# An antibody Fv against a Rap1a immunity protein domain

The target was a Rap1a immunity protein domain-containing protein from Rhodobacterales.

Target sequence, whose residues carry no prefix: MTVYQLLGALGDTAERGDVGNYLRGIIRKELASETPAFCPQDGQGRVDATALRDFALAKAPATADQKDMAARAVIIGYLEREYPCR

Starting heavy (H:) and light (L:) chains, each numbered sequentially: VH: QVQLQQSGAELVKPGASVKLSCKASGYPFTKLKMYWVKQRPGQGLEWIGEIDPKDGETNFNEKFKSKATLTVDKSSSTAYMQLSSLTSEDSAVYYCTRGRMMRYWGQGTLVTVSA VL: DIQMTQSPASLSVSVGETVTITCRASENIYGVLAWYQQKQGKSPQLLVYAAEDLNDGVPSRFSGSGSGTQYSLKINSLQSEDFGSYYCQHYYRNPRTFGGGTKLEIK

Predicted complex (target, then binder):
């Protein structure tokens, strides 16, 4: 999934289920690794779709960049900012 | 090959303390956290806590914060758990296990607290 | 703390049957769940991590599934070496907690 596809899916009610499954897959695989890039704390449990969208737009403001960027790296970067380890 | 060799069985009196060891080999000791797990006879598993061998930072299950102390010796690649103020409730097998998925386990150390 | 409710507590089954063990988390753990097998007198062994990924060397008759708060371990075509105790554990955040366990006995 590209950042362009991610941004489109976050804004589309019909794609909300598919983007949710994509986000859960990324979270599951990263937190199952030996050294995860982010660490949820007590009371933390959800990805804020608006905050993720704003982060992705800041990282890839131009549509051409959005189409060439992998959504996974941007999502991990967002989660690392919001839920730093230590 | 990864190995976690735990110290031998302990028979101790109530009120005493005991220090259990877990010697690691077959991997870079400081790369992965060490975890400790309690199992009472015929019962399930309880997570006690973790220690990062790199800096000695610990996190505990609240139930065990006043009971257990975790340390490491990087030079011998050995993790330690001290259990204090022992009661019969502390009689259990104690495991060390390495890594976030707990892929490798020590053989367990039986602690028996008996008057 | 996230509590793990595991069921059944015990199960008596015959070789060749299919078994399902379930775990319910008190909150969303995003699939960050492992299953362990413990044979009598031995240390636990990792079967499944990340809810559905088999550890190396685990037979394909084992499978994990689930999302959110509901998770399952399925054993197809049970073999005699499969009996023992089974535990789920979330590792989404600290403290990590185990389910109460399922003792699998051969009928």

All structures and binding effects described here were predicted by computer, not measured in a laboratory.

## The heavy-chain loops and their light-chain neighbours

Scoring H:L32R/H:D52E/L:A50E suggested poorer binding to the target. In the starting design, H:L32 packed against target E34, the backbone of L:A50 hydrogen-bonded to R28, and H:D52 had no steady contact. The mutant could not be placed reliably, leaving the cause unclear, and the starting design remained the baseline.

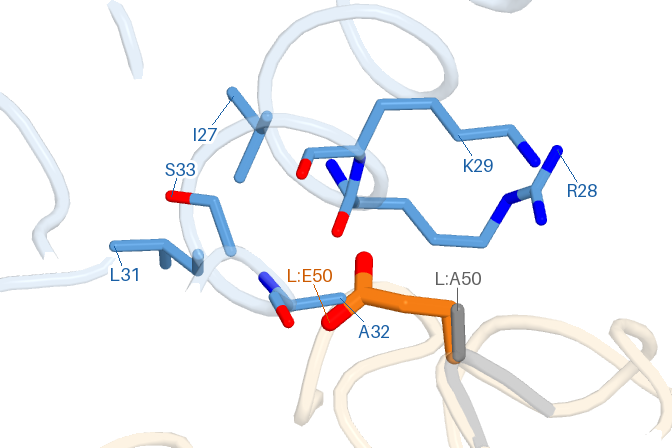
L:A50E is overlaid on the baseline pose near target I27, R28, K29 and L31 to S33, with the old side chain gray, the new one orange and the target blue. Each close-up shows one of several predicted models, with close polar atoms joined by dashes; the description keeps to bonds found in a majority of the models.

Relative to the baseline, H:R100K/L:L33V/L:Y92L made the Fv a better predicted binder. In CDR-H3, lysine kept arginine's hydrogen bonds to the target L31 backbone and E34, gave up packing on P36, and added a bond to the S33 backbone. Its compact ammonium group may suit the carbonyls where the target helix ends. L:L92 kept tyrosine's contact with L31 but lost P40, while position L:33 made no steady contact either way. The pose also shifted, bringing L:Y30 against L31 and the Q44 backbone, and L:E27 near the like-charged D42. No substitution could be credited alone, and all three entered the baseline.

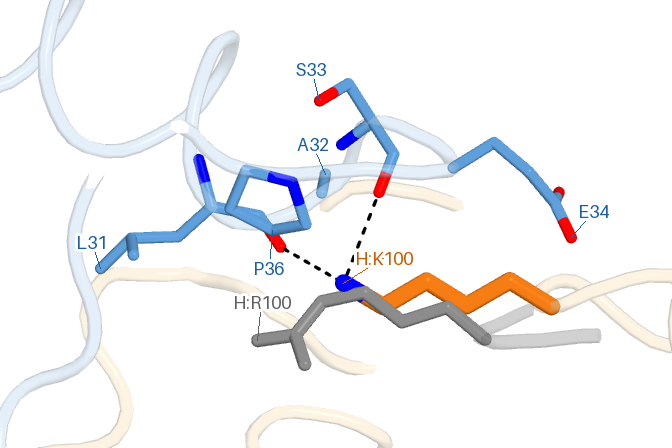
H:R100K is shown beside target L31 to E34 and P36.

The H:M101S/L:R96Y mutant was thought to be better able to bind the target. Neither old side chain had a steady contact in the baseline, and afterwards H:S101 only grazed E34. The contacts did not explain the gain, but both substitutions were carried forward.

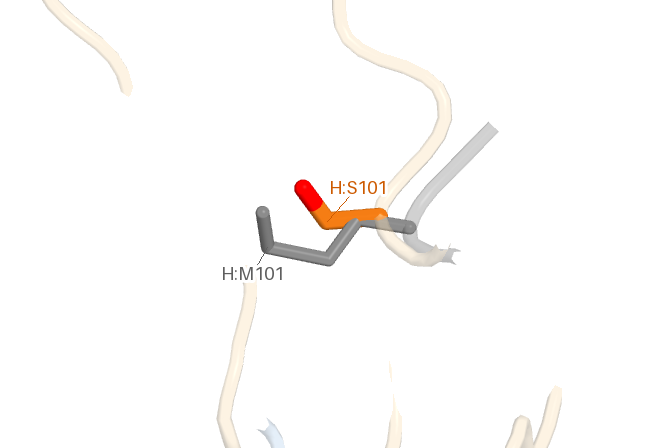
H:M101S is shown with no target residue close enough to draw.

The H:K100W/L:V32T mutant lost much of its predicted affinity and gave no dependable pose. Tryptophan could not be expected to reproduce lysine's hydrogen bonds, and threonine put a hydroxyl where L:V32 had packed on the nonpolar target L31 and A32. Either might have been responsible, and neither was kept.

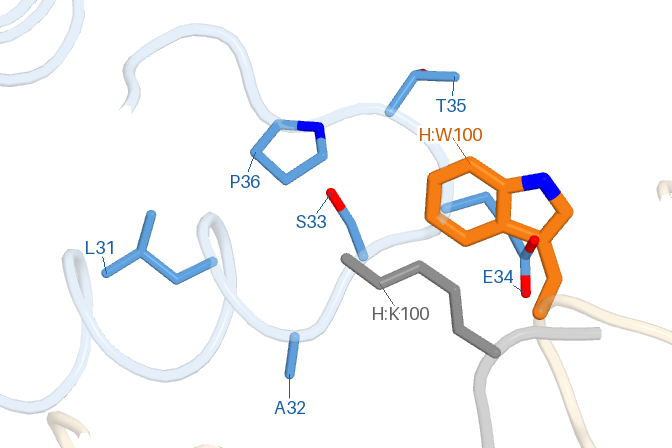
H:K100W is overlaid on the baseline pose beside target L31 to P36.

Scoring H:R103D/L:N94T suggested better binding. Neither CDR3 position touched the target steadily before or after, and L:Y30 lost some packing on P40. The benefit may have been indirect, through loop shape or overall charge. This mutant became the baseline.

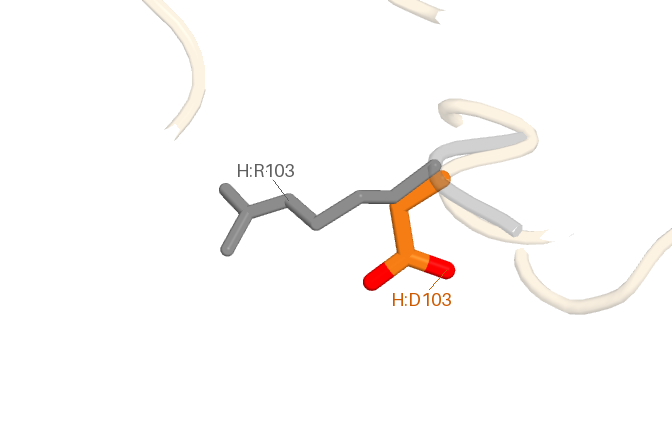
H:R103D is shown without any target residue in range.

## The target helix and its adjoining loop

H:L32I/L:E52D made the Fv a much poorer predicted binder than the baseline. Isoleucine only brushed target E34, where leucine had packed. In CDR-L2, aspartate kept the salt bridge to R28 but lost glutamate's packing against it, and neighbouring L:D53 lost its own R28 bridge. Reach, as well as charge, seemed to matter here. The baseline was retained.

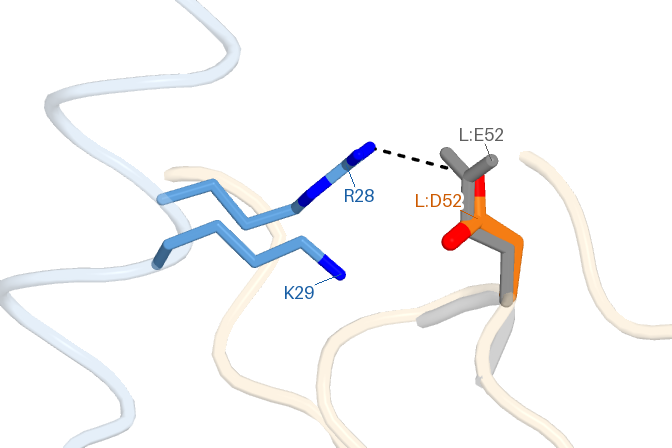
L:E52D is shown with target R28 and K29.

The L:V32I/L:E52S mutant was expected to be far less able to bind. Isoleucine added R28 to valine's contacts with target L31 and A32, and L:Y30 regained P40. However, serine made no steady contact, and L:D53 lost its bridges to both R28 and K29. Losing this charge pairing probably outweighed the extra packing, and the mutant was dropped.

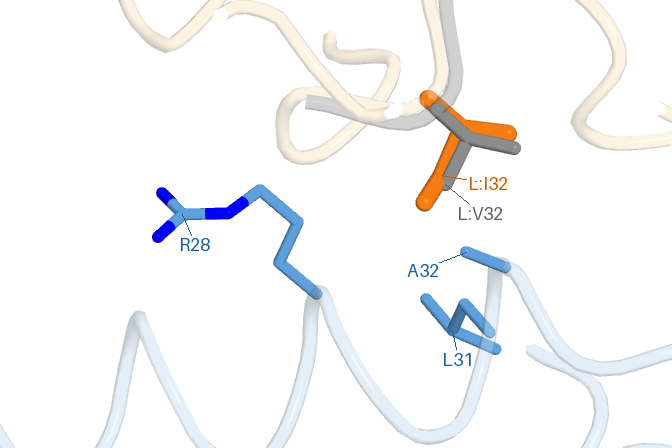
L:V32I is shown against target R28, L31 and A32.

The H:K100M/L:V32F mutant lost affinity sharply in the prediction, with no trustworthy pose. Methionine resembles lysine in shape but lacks its hydrogen-bonding tip, while phenylalanine may have been too large for valine's place against the helix. Neither was adopted.

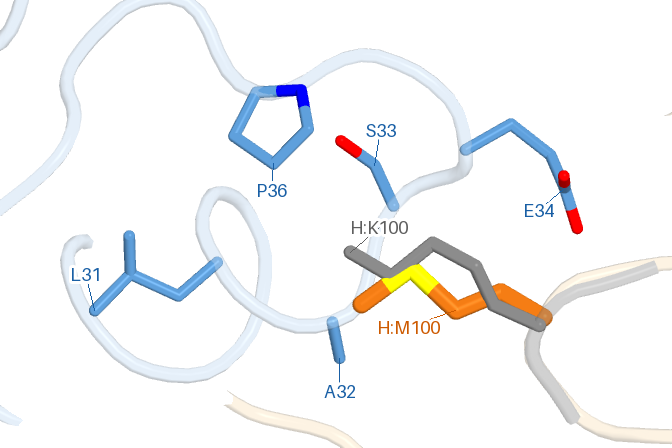
H:K100M is overlaid on the baseline pose near target L31 to E34 and P36.

Scoring H:G99F/L:L92V suggested much poorer binding. Phenylalanine packed on target E34, which glycine had hardly reached, but H:K100 lost its packing there and L:D53 its R28 bridge. The shorter L:V92 no longer reached L31, although L:Y30 picked up P40. The new contacts apparently did not repay those lost, so the baseline stood.

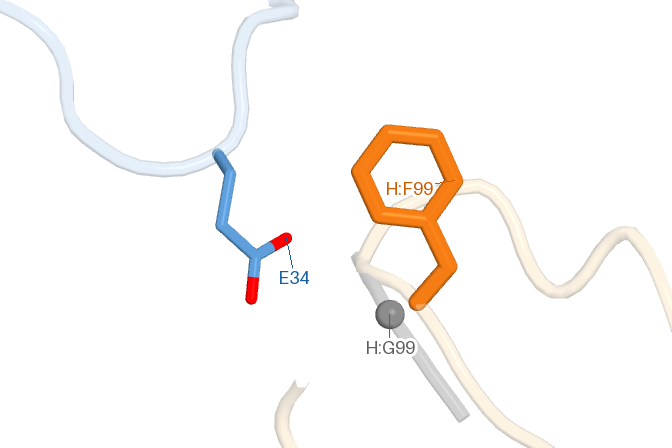
H:G99F is shown next to target E34.

Against the baseline, L:G31F/L:L92Y made the Fv a far poorer predicted binder. In CDR-L1, phenylalanine packed on target R24 and R28, where glycine had only grazed R28. Tyrosine traded leucine's L31 packing for a hydrogen bond to the P40 backbone. L:E52 gained a bridge to R24, and L:Y30 packed on P40 and Q44 but left I27. H:K100 lost its bond to L31, and L:R93 its bridge to D42. The added bulk may have displaced these established contacts, and the mutant was set aside.

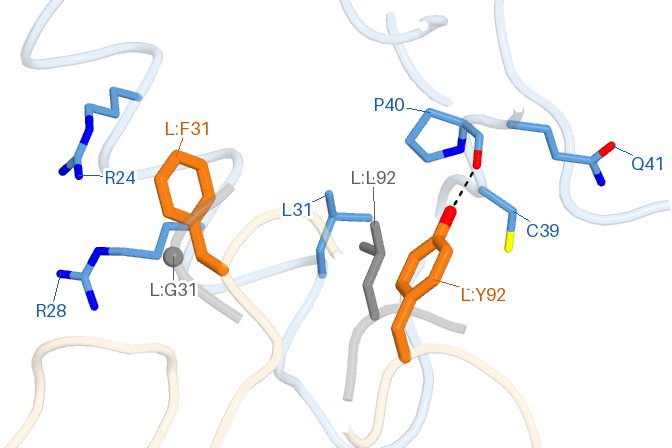
L:L92Y and L:G31F are shown with target R24, R28, L31 and C39 to Q41.

The H:K100H/L:Y30I/L:Y91K mutant was thought to bind far less well, and its pose was uncertain. In the baseline, L:Y30 packed on target I27, L31 and G45 and hydrogen-bonded to the G43 and Q44 backbone, a double role that isoleucine seemed ill-equipped to fill. Histidine also shortened the reach of H:100, and lysine put a charge where L:Y91 had packed on A32. None was kept.

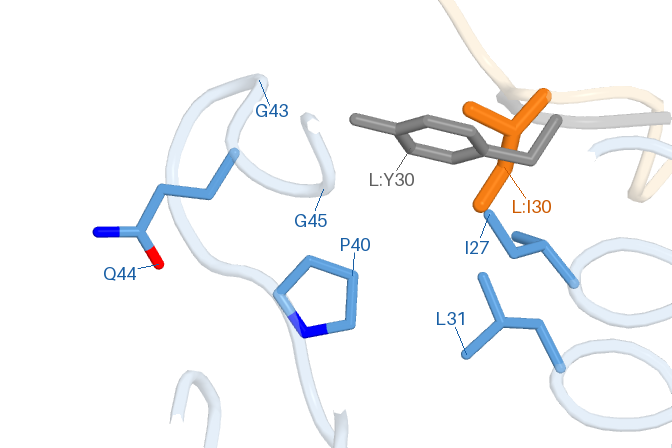
L:Y30I is overlaid on the baseline pose among target I27, L31, P40 and G43 to G45.

The H:K100R/L:V32E/L:Y91F mutant lost a great deal of predicted affinity and could not be positioned with confidence. Arginine had worked within the starting interface, and phenylalanine kept the ring that faced target A32. A charged glutamate against L31 and A32 was thus a plausible cause, though not an isolated one. The baseline was unchanged.

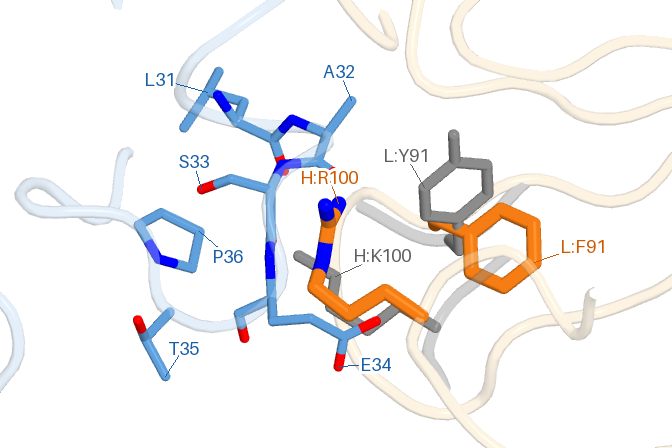
H:K100R and L:Y91F are overlaid on the baseline pose near target L31 to P36.

## Around target E34 and the end of the helix

Scoring H:L32R/H:G99Y suggested far poorer binding. Arginine replaced leucine's packing on target E34 with a salt bridge, and tyrosine packed there much more than glycine had. Meanwhile H:K100 lost both its packing and its backbone hydrogen bond to E34. As with H:G99F, bulk beside the lysine appeared to crowd it out. The mutant was discarded.

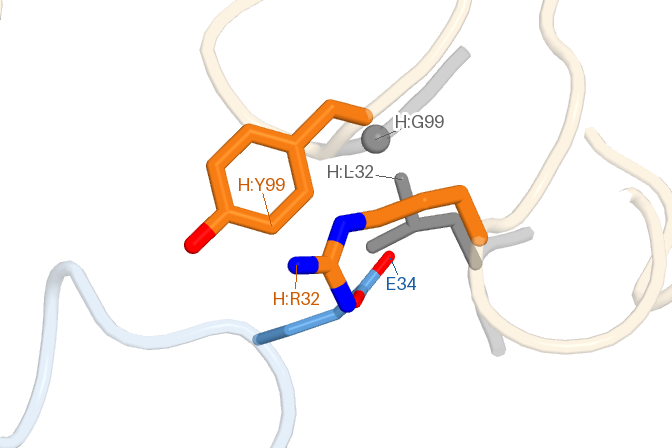
H:L32R and H:G99Y are shown around target E34.

Relative to the baseline, H:G99F/H:S101D/L:A50G made the Fv a much weaker predicted binder, with no reliable pose. The two heavy-chain positions had only skimmed target E34 and now offered it a large ring and a like charge. Glycine might also have loosened the L:50 backbone that bonded to R28. None was carried forward.

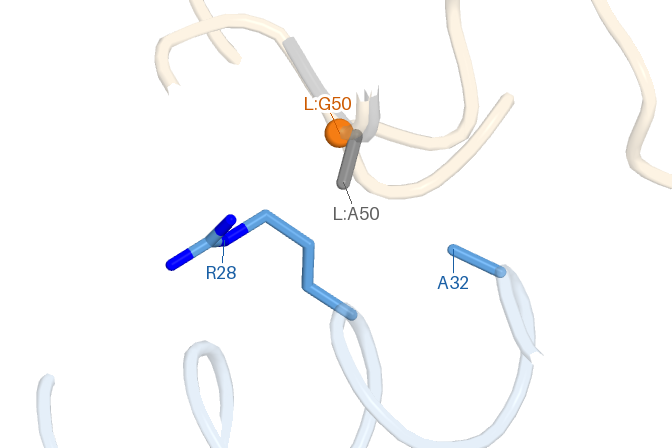
L:A50G is overlaid on the baseline pose beside target R28 and A32.

The H:G99A/H:K100E/L:D53E mutant was expected to be much less able to bind, and no convincing pose emerged. Glutamate at H:100 would face backbone carbonyls and the acidic target E34, a likely mismatch. The added methyl at H:99 and the longer acid opposite R28 and K29 could not be judged separately. The baseline stayed.

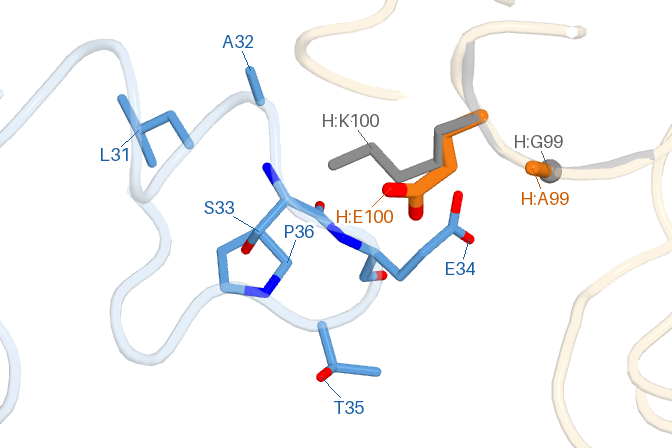
H:K100E and H:G99A are overlaid on the baseline pose near target L31 to P36.

The H:L32Q/L:V32L mutant lost predicted affinity heavily and lacked a credible pose. Glutamine made the residue that had packed on target E34 polar, while leucine changed the size and branching of the one against L31 and A32. Either could have spoiled the fit, and neither was retained.

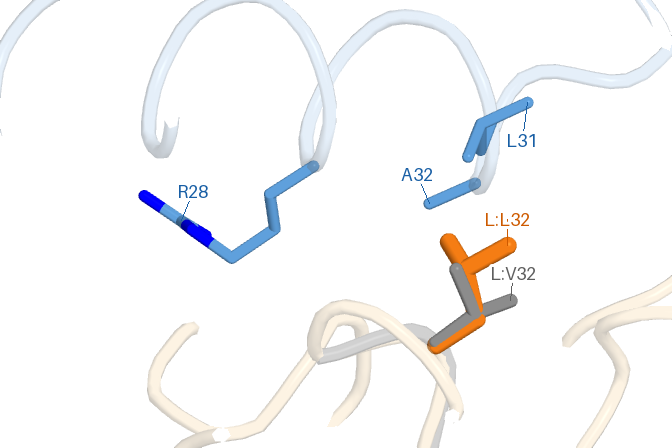
L:V32L is overlaid on the baseline pose against target R28, L31 and A32.

Scoring L:V32I/L:Y91F suggested much poorer binding. These substitutions added a methyl and removed a hydroxyl on two side chains that had packed on target A32. Without a dependable pose the loss went unexplained, though it hinted at a tight fit. The baseline was kept.

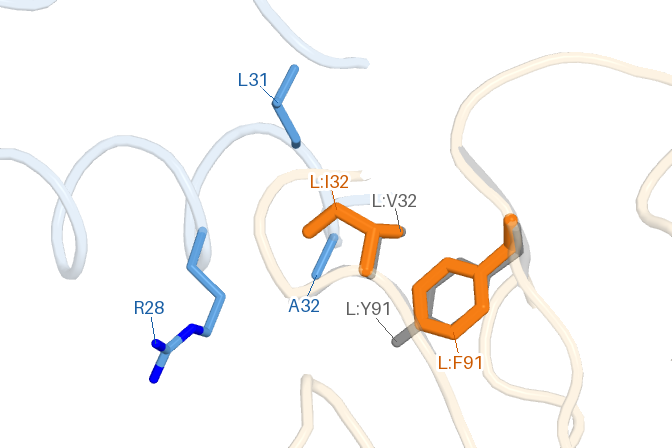
L:V32I and L:Y91F are shown with target R28, L31 and A32.

## The interface as a whole

The best design carried H:R100K/H:M101S/H:R103D/L:L33V/L:Y92L/L:N94T/L:R96Y. It was predicted to bind far better than the starting design, with moderate confidence in its interface.

Final sequences: VH: QVQLQQSGAELVKPGASVKLSCKASGYPFTKLKMYWVKQRPGQGLEWIGEIDPKDGETNFNEKFKSKATLTVDKSSSTAYMQLSSLTSEDSAVYYCTRGKSMDYWGQGTLVTVSA VL: DIQMTQSPASLSVSVGETVTITCRASENIYGVVAWYQQKQGKSPQLLVYAAEDLNDGVPSRFSGSGSGTQYSLKINSLQSEDFGSYYCQHYLRTPYTFGGGTKLEIK

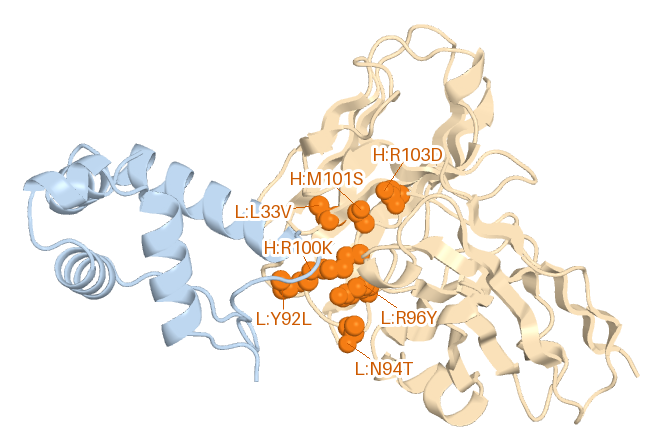
The final complex is shown with the target pale blue, the binder pale orange and the side chains that differ from the start as orange spheres.

Since substitutions always came in groups, the preferences at single positions remain inferences. The predictions favored lysine at H:100, hydrogen-bonded to the backbone of target L31 and S33 and lying against E34, with glycine at H:99 and leucine at H:32 nearby. Over target L31 and A32 they favored a close nonpolar fit from L:V32, L:Y91 and L:L92, with L:Y30 linking the helix to the G43 to G45 loop. They also favored matched charges: L:E52 and L:D53 opposite R28 and K29, beside the L:A50 backbone bond, and L:R93 opposite D42.

They disfavored aromatic bulk at H:99 or L:31, shortening or neutralizing L:E52, and replacing H:K100 or L:V32, even conservatively. New contacts tended not to pay when they came at the expense of existing hydrogen bonds and salt bridges.